# A nanobody against a DUF3307 domain-containing protein

The target is a DUF3307 domain-containing protein from Cytophagales, possibly a single domain of it.

Target sequence: MLQILLHLIGDYLLQNDWMAARKTELSREGWLACTVHSILYTLPFKFFFSLETCAIILVTHFLIDKFQLALYWIRLINWRKHSTNYGFSEKKPEWVAMWLFVIIDNSFHLIINYAAIVNFK

Starting nanobody: EVQLVESGGGVVQPGGSLRLSCVASRITDPPPNMAWYRQTPGNQRDWLATIRFPGFRYYADSVKGRFTVSRDNAKNTVYLQMNSLRPEDTALYYCRDNYYDYWGQGTLVTVSS

Backbone model:
Amino acid sequence: MLQILLHLIGDYLLQNDWMAARKTELSREGWLACTVHSILYTLPFKFFFSLETCAIILVTHFLIDKFQLALYWIRLINWRKHSTNYGFSEKKPEWVAMWLFVIIDNSFHLIINYAAIVNFK
Amino acid sequence: EVQLVESGGGVVQPGGSLRLSCVASRITDPPPNMAWYRQTPGNQRDWLATIRFPGFRYYADSVKGRFTVSRDNAKNTVYLQMNSLRPEDTALYYCRDNYYDYWGQGTLVTVSS
């Protein structure tokens, strides 16, 4: 339960509009935004878990957010390599896609964080 | 290899509206992360808005509430709806593929009375 609260703090309470808007860009600003976000995301975990756990959390959060790995997962699980709706059905409403994307992205973060905590506490 | 072509620029009076379009070609899938920038002479390009899959939209404070970014993935087109235009919005407007760092050629918007 603690790791869920820390995730909510890091990903929602410590993320501003600049980080959210720019972190996925392959530009100097994008790398900076993603780095700052990942460090701030990991800071709450530092007070409770080992350095190894925090390093894994930092790196995996960076990679998932930077490269939007949820996007690639959606294409894979729906068996849609090419789609005007990025793996979702062409008729799926935008608001549904946004909710599903958020849930999938958060699921990756939470699963990986839990695995790191269990293995490296 | 992606090509971005902006259109819809022109001359408008203060308080007017314009809709810019950016068509992406030579691609198989719509680019997931697109942005609008503008540039005035002697200055760097300024970020205005980003639209990112599946529908997240972000705006610079200078245009928030006046500009709206949207897209039509079936047409590989991203739009910038500009309302309540001011003379300081006069600039060359670019679209950008943020993931691959490709830029369009720009479309000129002039706001003058």
């Amino acid at each position: 339960m603690l790791q869920i609260l820390l995730h909510l703090i890091g990903d929602y309470l410590l993320q501003n509009d600049w980080m959210a808007a720019r972190k996925t860009e392959l530009s100097r600003e994008g790398w900076l935004a993603c780095t700052v976000h990942s460090i701030l995301y990991t800071l709450p975990f530092k007070f409770f878990f080992s350095l190894e756990t925090c390093a894994i959390i930092l790196v995996t959060h960076f990679l998932i957010d930077k490269f939007q790995l949820a996007l690639y997962w959606i294409r894979l699980i729906n068996w849609r390599k090419h789609s005007t709706n990025y793996g979702f059905s062409e008729k799926k409403p935008e608001w549904v896609a946004m909710w599903l994307f958020v849930i999938i992205d958060n699921s990756f973060h939470l699963i990986i964080n839990y695995a790191a905590i269990v293995n490296f506490k | 290899e992606v090509q971005l072509v902006e259109s819809g620029g022109g001359v408008v009076q203060p308080g007017g509206s314009l809709r810019l379009s950016c068509v992406a070609s030579r691609i198989t899938d719509p680019p997931p992360n697109m942005a609008w920038y503008r540039q005035t002479p002697g200055n760097q390009r300024d970020w205005l808005a980003t639209i990112r899959f599946p529908g997240f939209r972000y705006y610079a404070d200078s245009v928030k509430g006046r500009f709206t970014v949207s897209r039509d993935n079936a047409k590989n087109t991203v739009y910038l709806q500009m309302n309540s235009l001011r003379p300081e919005d006069t600039a060359l407007y670019y679209c950008r593929d943020n993931y691959y760092d490709y830029w369009g050629q720009g479309t000129l918007v002039t706001v003058s009375s």

Numbering is sequential along each chain and follows no antibody scheme. The target's site spans helices and loops, with a largely polar stretch from Asp17 to Leu26, a loop around His82 and Tyr86, and a hydrophobic face around Met98 and Phe101.

Structures and binding outcomes here are all computed, with no experiment behind them. Each candidate makes its swaps in the parent sequence, the best binder so far, and is compared with it.

## N98R

The binder's Asn98, in CDR3, rests against target Glu25 and shares a backbone hydrogen bond with target Leu26. Assuming the binder acquires N98R, the complex is predicted to be much less stable. No reliable placement emerges. Arginine could pair with the glutamate, but its length may disturb the close backbone contact.

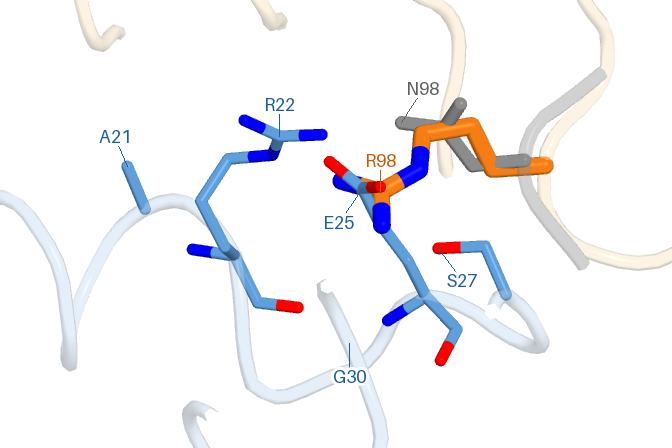
N98R overlaid on the parent's pose near target Glu25, with the old side chain gray, the new one orange and target residues blue. These views use one predicted model apiece and draw its polar contacts as dashes; the text goes by what most predictions agree on, which may be fewer bonds.

## N33R and N98E

Asn33 in CDR1 hydrogen-bonds to target Thr24, and Asn98 sits against target Glu25. With N33R and N98E applied, binding is presumably greatly reduced. The pose becomes uncertain. Arginine may crowd Thr24 and glutamate may repel Glu25, but the effects cannot be separated.

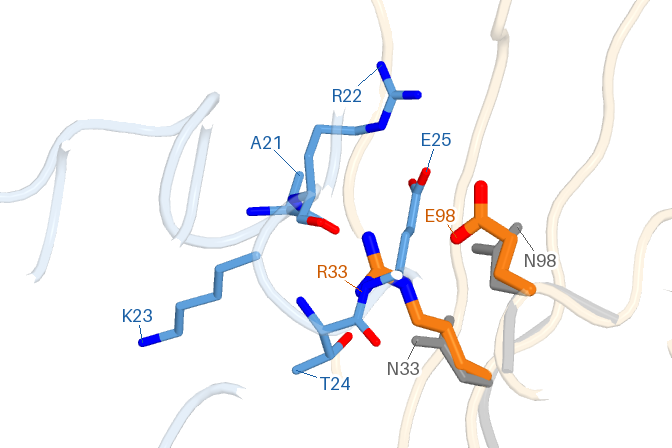
N33R and N98E overlaid on the parent's pose near target Arg22, Thr24 and Glu25.

## F56Y and Y58F

In CDR2, Phe56 lies against target Met98, Phe101 and Val102, while Tyr58 covers target Ala20 and Ala21. Together, F56Y and Y58F seem to hurt predicted binding badly, leaving no dependable pose. One ring gains a hydroxyl and the other loses one, and this candidate alone cannot show which matters.

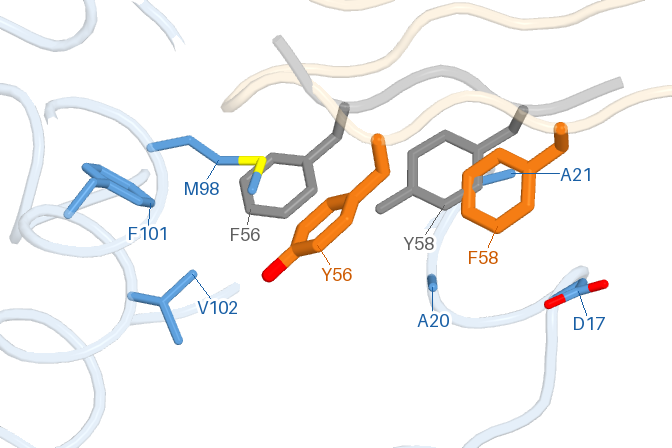
F56Y and Y58F with target Ala20, Ala21, Met98, Phe101 and Val102.

## N33D

The binder's Asn33 hydrogen-bonds to target Thr24. N33D is a probable improvement in modelled binding, and it enters the parent sequence.

Asp33 keeps that bond and adds one to target Gln68. Nearby, the binder's Tyr37, Arg52 and Arg96 gain hydrogen bonds to target Glu25, Thr24 and the Leu26 backbone, respectively. Arg96 no longer sits close to the like-charged target Arg22, and the binder's Tyr99 leaves Leu26. A carboxylate of the same size as the amide probably organizes this polar patch better.

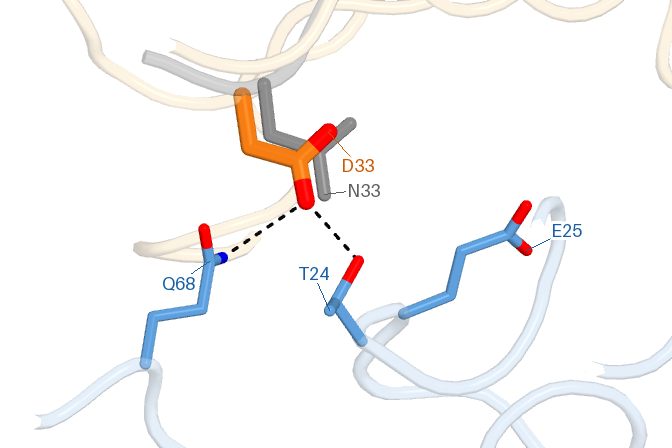
N33D with target Thr24, Glu25 and Gln68.

## F56Y

The binder's Phe56 contacts target Met98, Phe101 and Val102. The F56Y variant's predicted binding falls far below the parent's, with no trustworthy pose. The hydroxyl probably finds no partner on this nonpolar face. This swap could explain the earlier paired result, so the effect of Y58F stays unknown.

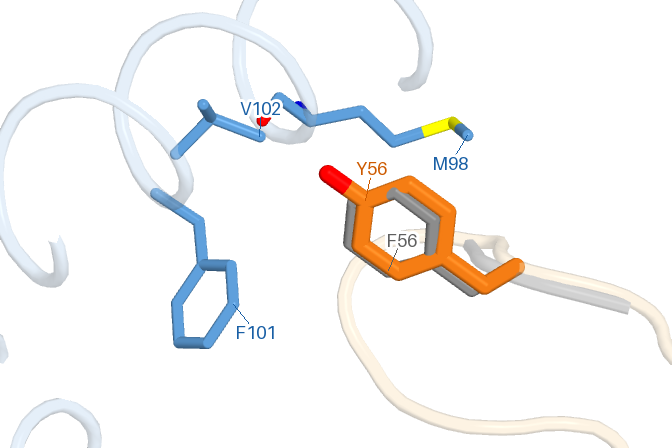
F56Y overlaid on the parent's pose at target Met98, Phe101 and Val102.

## D33K and G55L

Asp33 bonds to target Thr24 and Gln68, and Gly55 in CDR2 only grazes target Glu94 and Met98. The binder is altered by D33K and G55L, and its predicted grip is greatly loosened. Its position is unresolved. Lysine removes the hydrogen-bond acceptor, while leucine may strain a turn that needs glycine; either could be responsible.

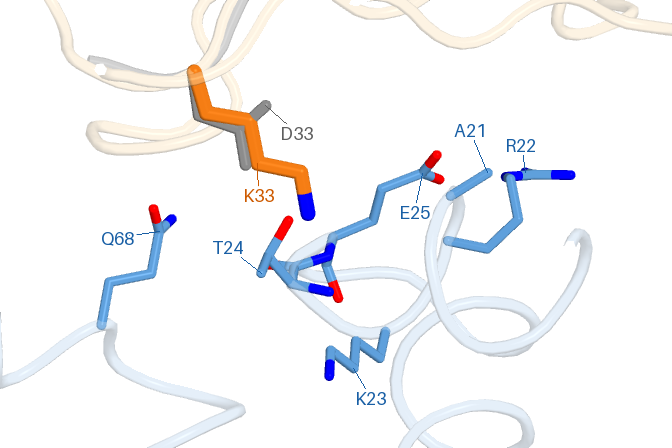
D33K overlaid on the parent's pose near target Thr24 and Gln68.

## R52N

Arg52 in CDR2 hydrogen-bonds to the target's Ala20 and Ala21 backbone and to Thr24, and leans on Thr24 and Gln68. Assuming the binder acquires R52N, the complex is expected to be far less stable. No clear binding mode remains. Asparagine is probably too short to bridge these partners.

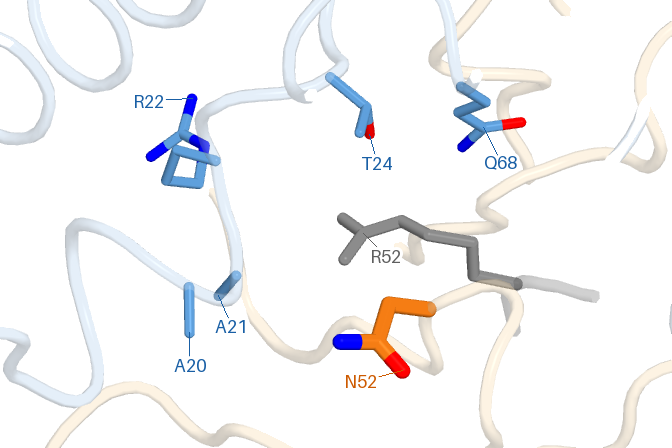
R52N with target Ala20, Ala21, Thr24 and Gln68.

## F53M

Phe53 in CDR2 nestles among target Gln68, Leu71, Tyr86 and Phe101. With F53M applied, predicted binding is reduced. Methionine reaches the same residues, though the binder's Pro32 loses contact with target Leu71. A long, flexible chain may pay more to settle here, but the contacts explain little.

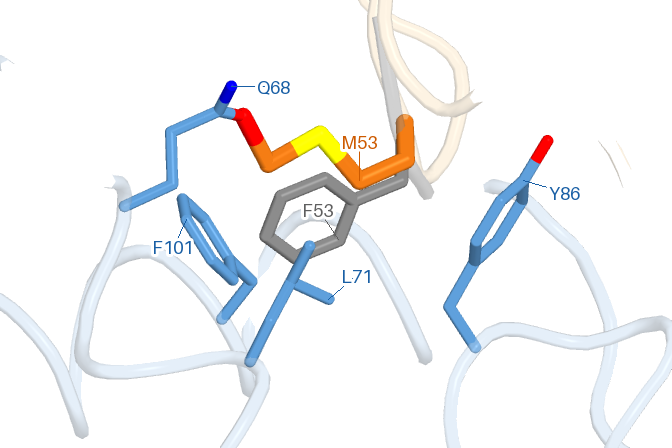
F53M with target Gln68, Leu71, Tyr86 and Phe101.

## F53A and R96K

Phe53 touches target Gln68, Leu71, Tyr86 and Phe101. Arg96 in CDR3 forms a salt bridge with target Glu25 and bonds to the target's Leu26 backbone. The combination of F53A and R96K seems to help predicted binding, and both are carried forward.

Ala53 retains only Leu71 and Tyr86, and Lys96 just brushes Leu26. The binder's Tyr37 gains a hydrogen bond to target Arg22, while Pro32 leaves target Leu71. These thinner contacts do not explain the gain, and neither swap can take the credit alone.

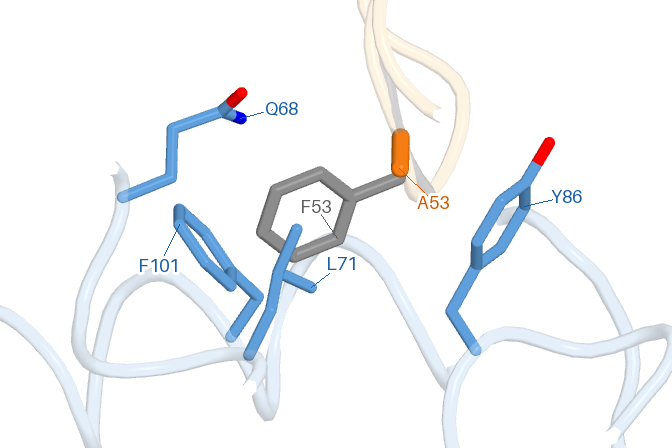
F53A with target Gln68, Leu71, Tyr86 and Phe101.

## P30G

Pro30 in CDR1 sits against target Thr84 and Tyr86. P30G is a probable severe impairment of modelled binding, with no settled pose. Glycine removes the ring's contact surface and likely lets a well-shaped loop go slack.

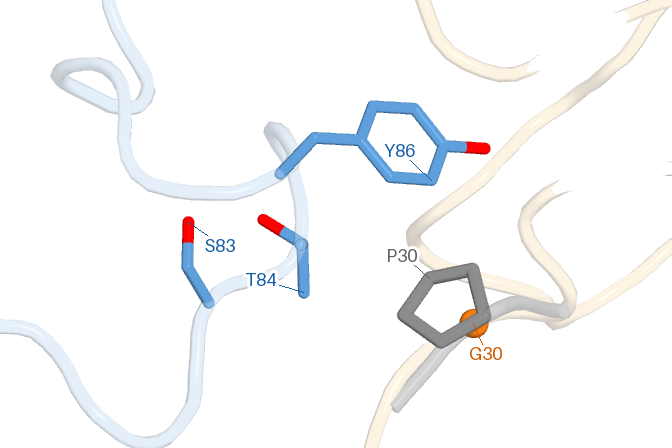
P30G overlaid on the parent's pose at target Ser83, Thr84 and Tyr86.

## R52N with Ala53 and Lys96

In the updated parent, Arg52 still spans target Ala20, Ala21, Thr24 and Gln68. The R52N variant is predicted to underperform the parent by a wide margin, again without a credible pose. The need for arginine's reach apparently persists beside the smaller Ala53.

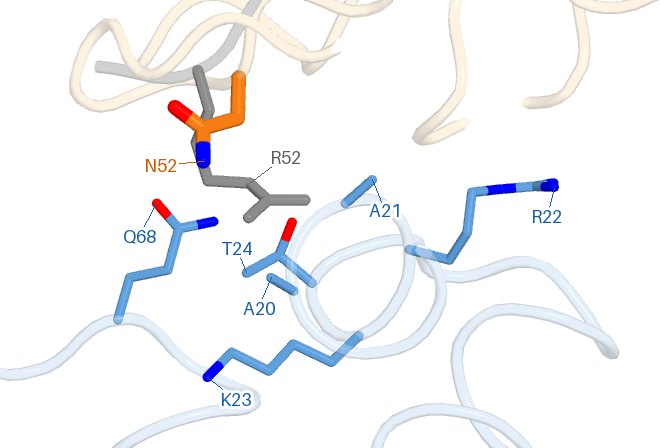
R52N with target Ala20 through Thr24 and Gln68.

## R52Q and F56I

Arg52 bonds to target Ala20, Ala21 and Thr24, while Phe56 covers target Met98, Phe101 and Val102. The binder is altered by R52Q and F56I, and its computed grip is much weaker. The docking is ambiguous. Glutamine lacks arginine's length and charge, and isoleucine lacks the flat ring, so either may contribute.

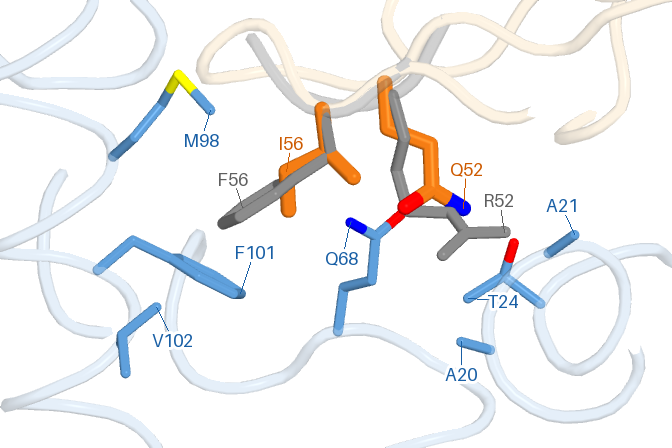
R52Q and F56I overlaid on the parent's pose near target Ala20, Thr24, Met98 and Phe101.

## R57Y

Arg57 in CDR2 forms a salt bridge with target Glu94. Assuming the binder acquires R57Y, the modelled complex is much less stable and has no well-defined arrangement. Neutral tyrosine cannot replace the ion pair, which likely anchors this side of the loop.

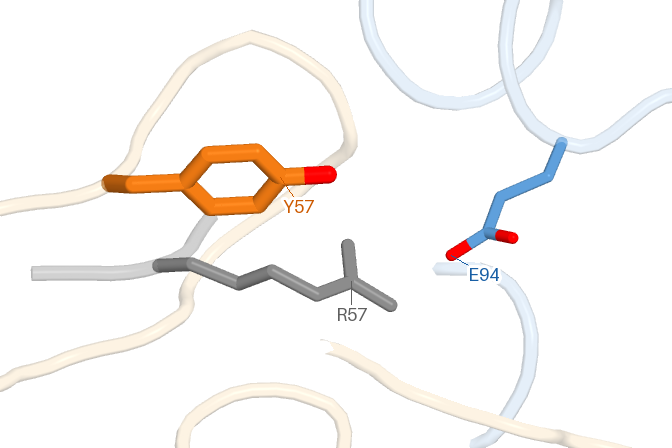
R57Y with target Glu94.

## D29L and D33Q

Asp29 in CDR1 forms a salt bridge with target Arg75 and hydrogen-bonds to target His82 and the Ser83 backbone. Asp33 bonds to target Thr24. With D29L and D33Q applied, binding is presumably sharply reduced, and the pose is indeterminate. Leucine can make none of Asp29's polar bonds, although the longer, neutral Gln33 may share the blame.

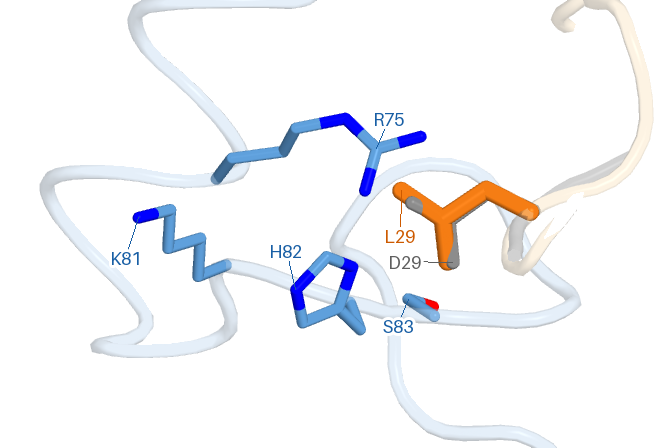
D29L overlaid on the parent's pose at target Arg75, His82 and Ser83.

## Y99F

In the current parent, Tyr99 of CDR3 rests on target Phe67 and hydrogen-bonds to target Tyr72. Y99F seems not to matter for predicted binding, and the parent is kept. Phe99 only skims target Leu26, Phe67 and Tyr72, suggesting that the tyrosine's contacts contribute little.

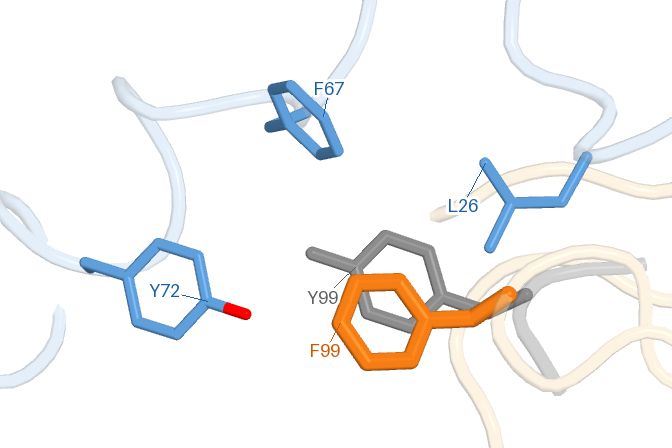
Y99F with target Leu26, Phe67 and Tyr72.

## P54T

Pro54 in CDR2 fits against target Ala97, Met98 and Phe101. P54T probably impairs modelled binding heavily, and no convincing pose appears. Threonine brings a hydroxyl to a nonpolar surface and may relax the turn that presents the binder's Phe56.

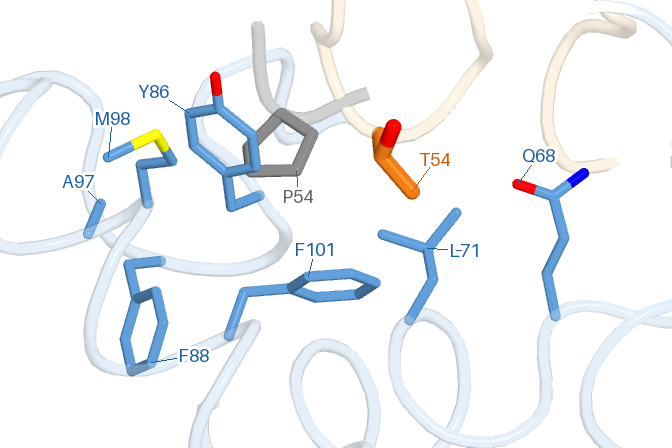
P54T with target Phe88, Ala97, Met98 and Phe101.

## D29G

The binder's Asp29 engages target Arg75, His82 and Ser83. The D29G variant's predicted binding trails the parent's by far, and its placement is unreliable. With this position changed alone, the result points to a need for the carboxylate, though added loop flexibility may also count.

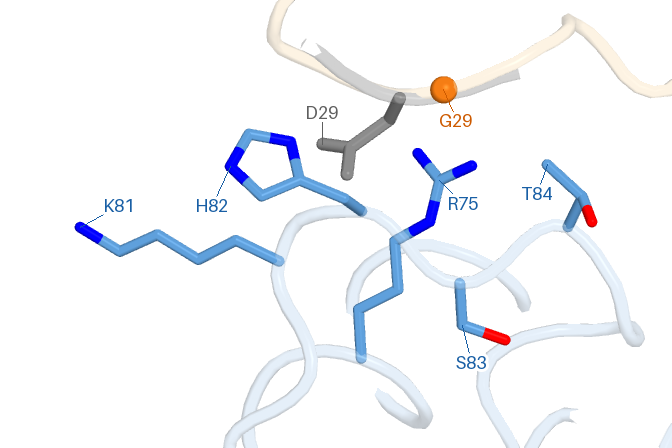
D29G with target Arg75, His82 and Ser83.

## Y99R

The binder's Tyr99 contacts target Phe67 and Tyr72. The binder is altered by Y99R, its predicted grip is tightened, and the swap joins the parent sequence. Arg99 makes only glancing contact with target Leu26, so no new bond explains the gain. A charged side chain may simply suit this peripheral position better than either aromatic ring.

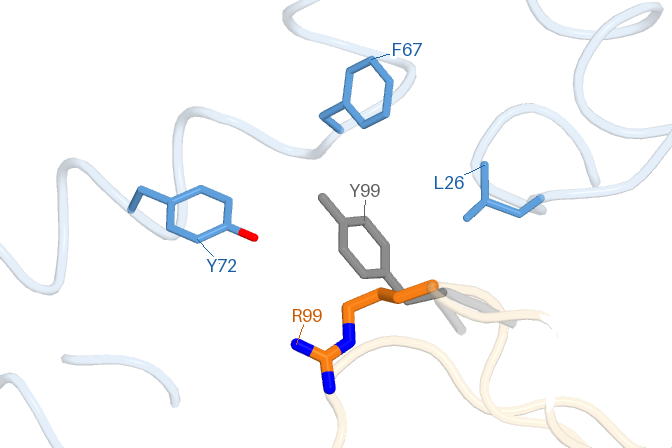
Y99R with target Leu26, Phe67 and Tyr72.

## N98R with Asp33, Ala53, Lys96 and Arg99

The binder's Asn98 still lies against target Glu25, with its backbone bonded to target Leu26. Assuming this parent acquires N98R, the complex is predicted to be less stable. This time a pose holds: Arg98 forms a salt bridge with Glu25, but the backbone bond is gone. The new ion pair apparently does not repay that loss.

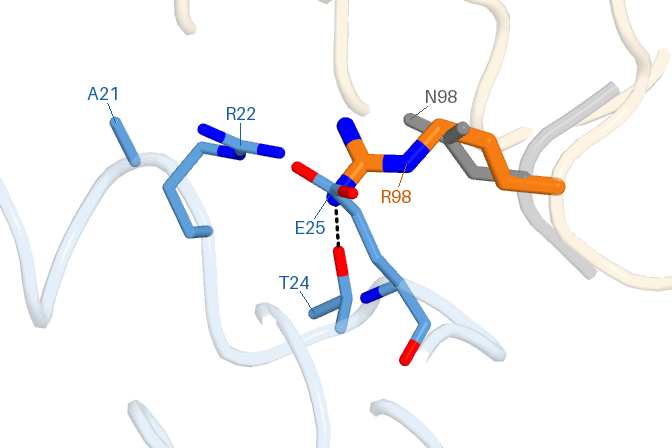
N98R with target Ala21, Arg22, Thr24 and Glu25.

## The resulting design

The best design carries N33D, F53A, R96K and Y99R. It is predicted to bind far better than the starting nanobody, with a confidently modelled interface.

Final sequence: EVQLVESGGGVVQPGGSLRLSCVASRITDPPPDMAWYRQTPGNQRDWLATIRAPGFRYYADSVKGRFTVSRDNAKNTVYLQMNSLRPEDTALYYCKDNRYDYWGQGTLVTVSS

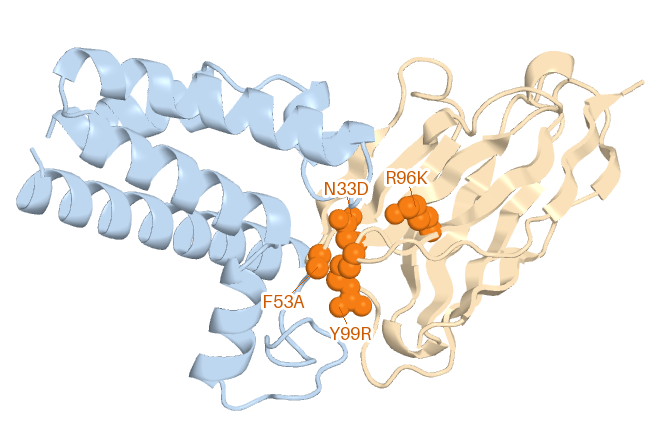
The whole final complex, with the target pale blue, the binder pale orange and side chains that differ from the start as orange spheres.

## What this target wants

The predictions favor an interface carried mainly by CDR1 and CDR2. Its polar anchors are Asp29 facing target Arg75 and His82, a short acidic Asp33 at target Thr24, a long Arg52 reaching the target's Ala20 and Ala21 backbone, and Arg57 paired with target Glu94. Nonpolar contact comes from rigid Pro30 on target Tyr86, and from Pro54 and Phe56 on the target's Met98 and Phe101 face. In CDR3, Asn98 is preferred to arginine, probably because it preserves the backbone bond to target Leu26.

There is more latitude at binder positions 53 and 96, where alanine and lysine are favored as a pair, and at 99, where arginine is preferred to an aromatic ring. The predictions argue against methionine at 53, hydroxyls on the hydrophobic face, replacing the prolines at 30 and 54, and shortening or neutralizing the charged anchors.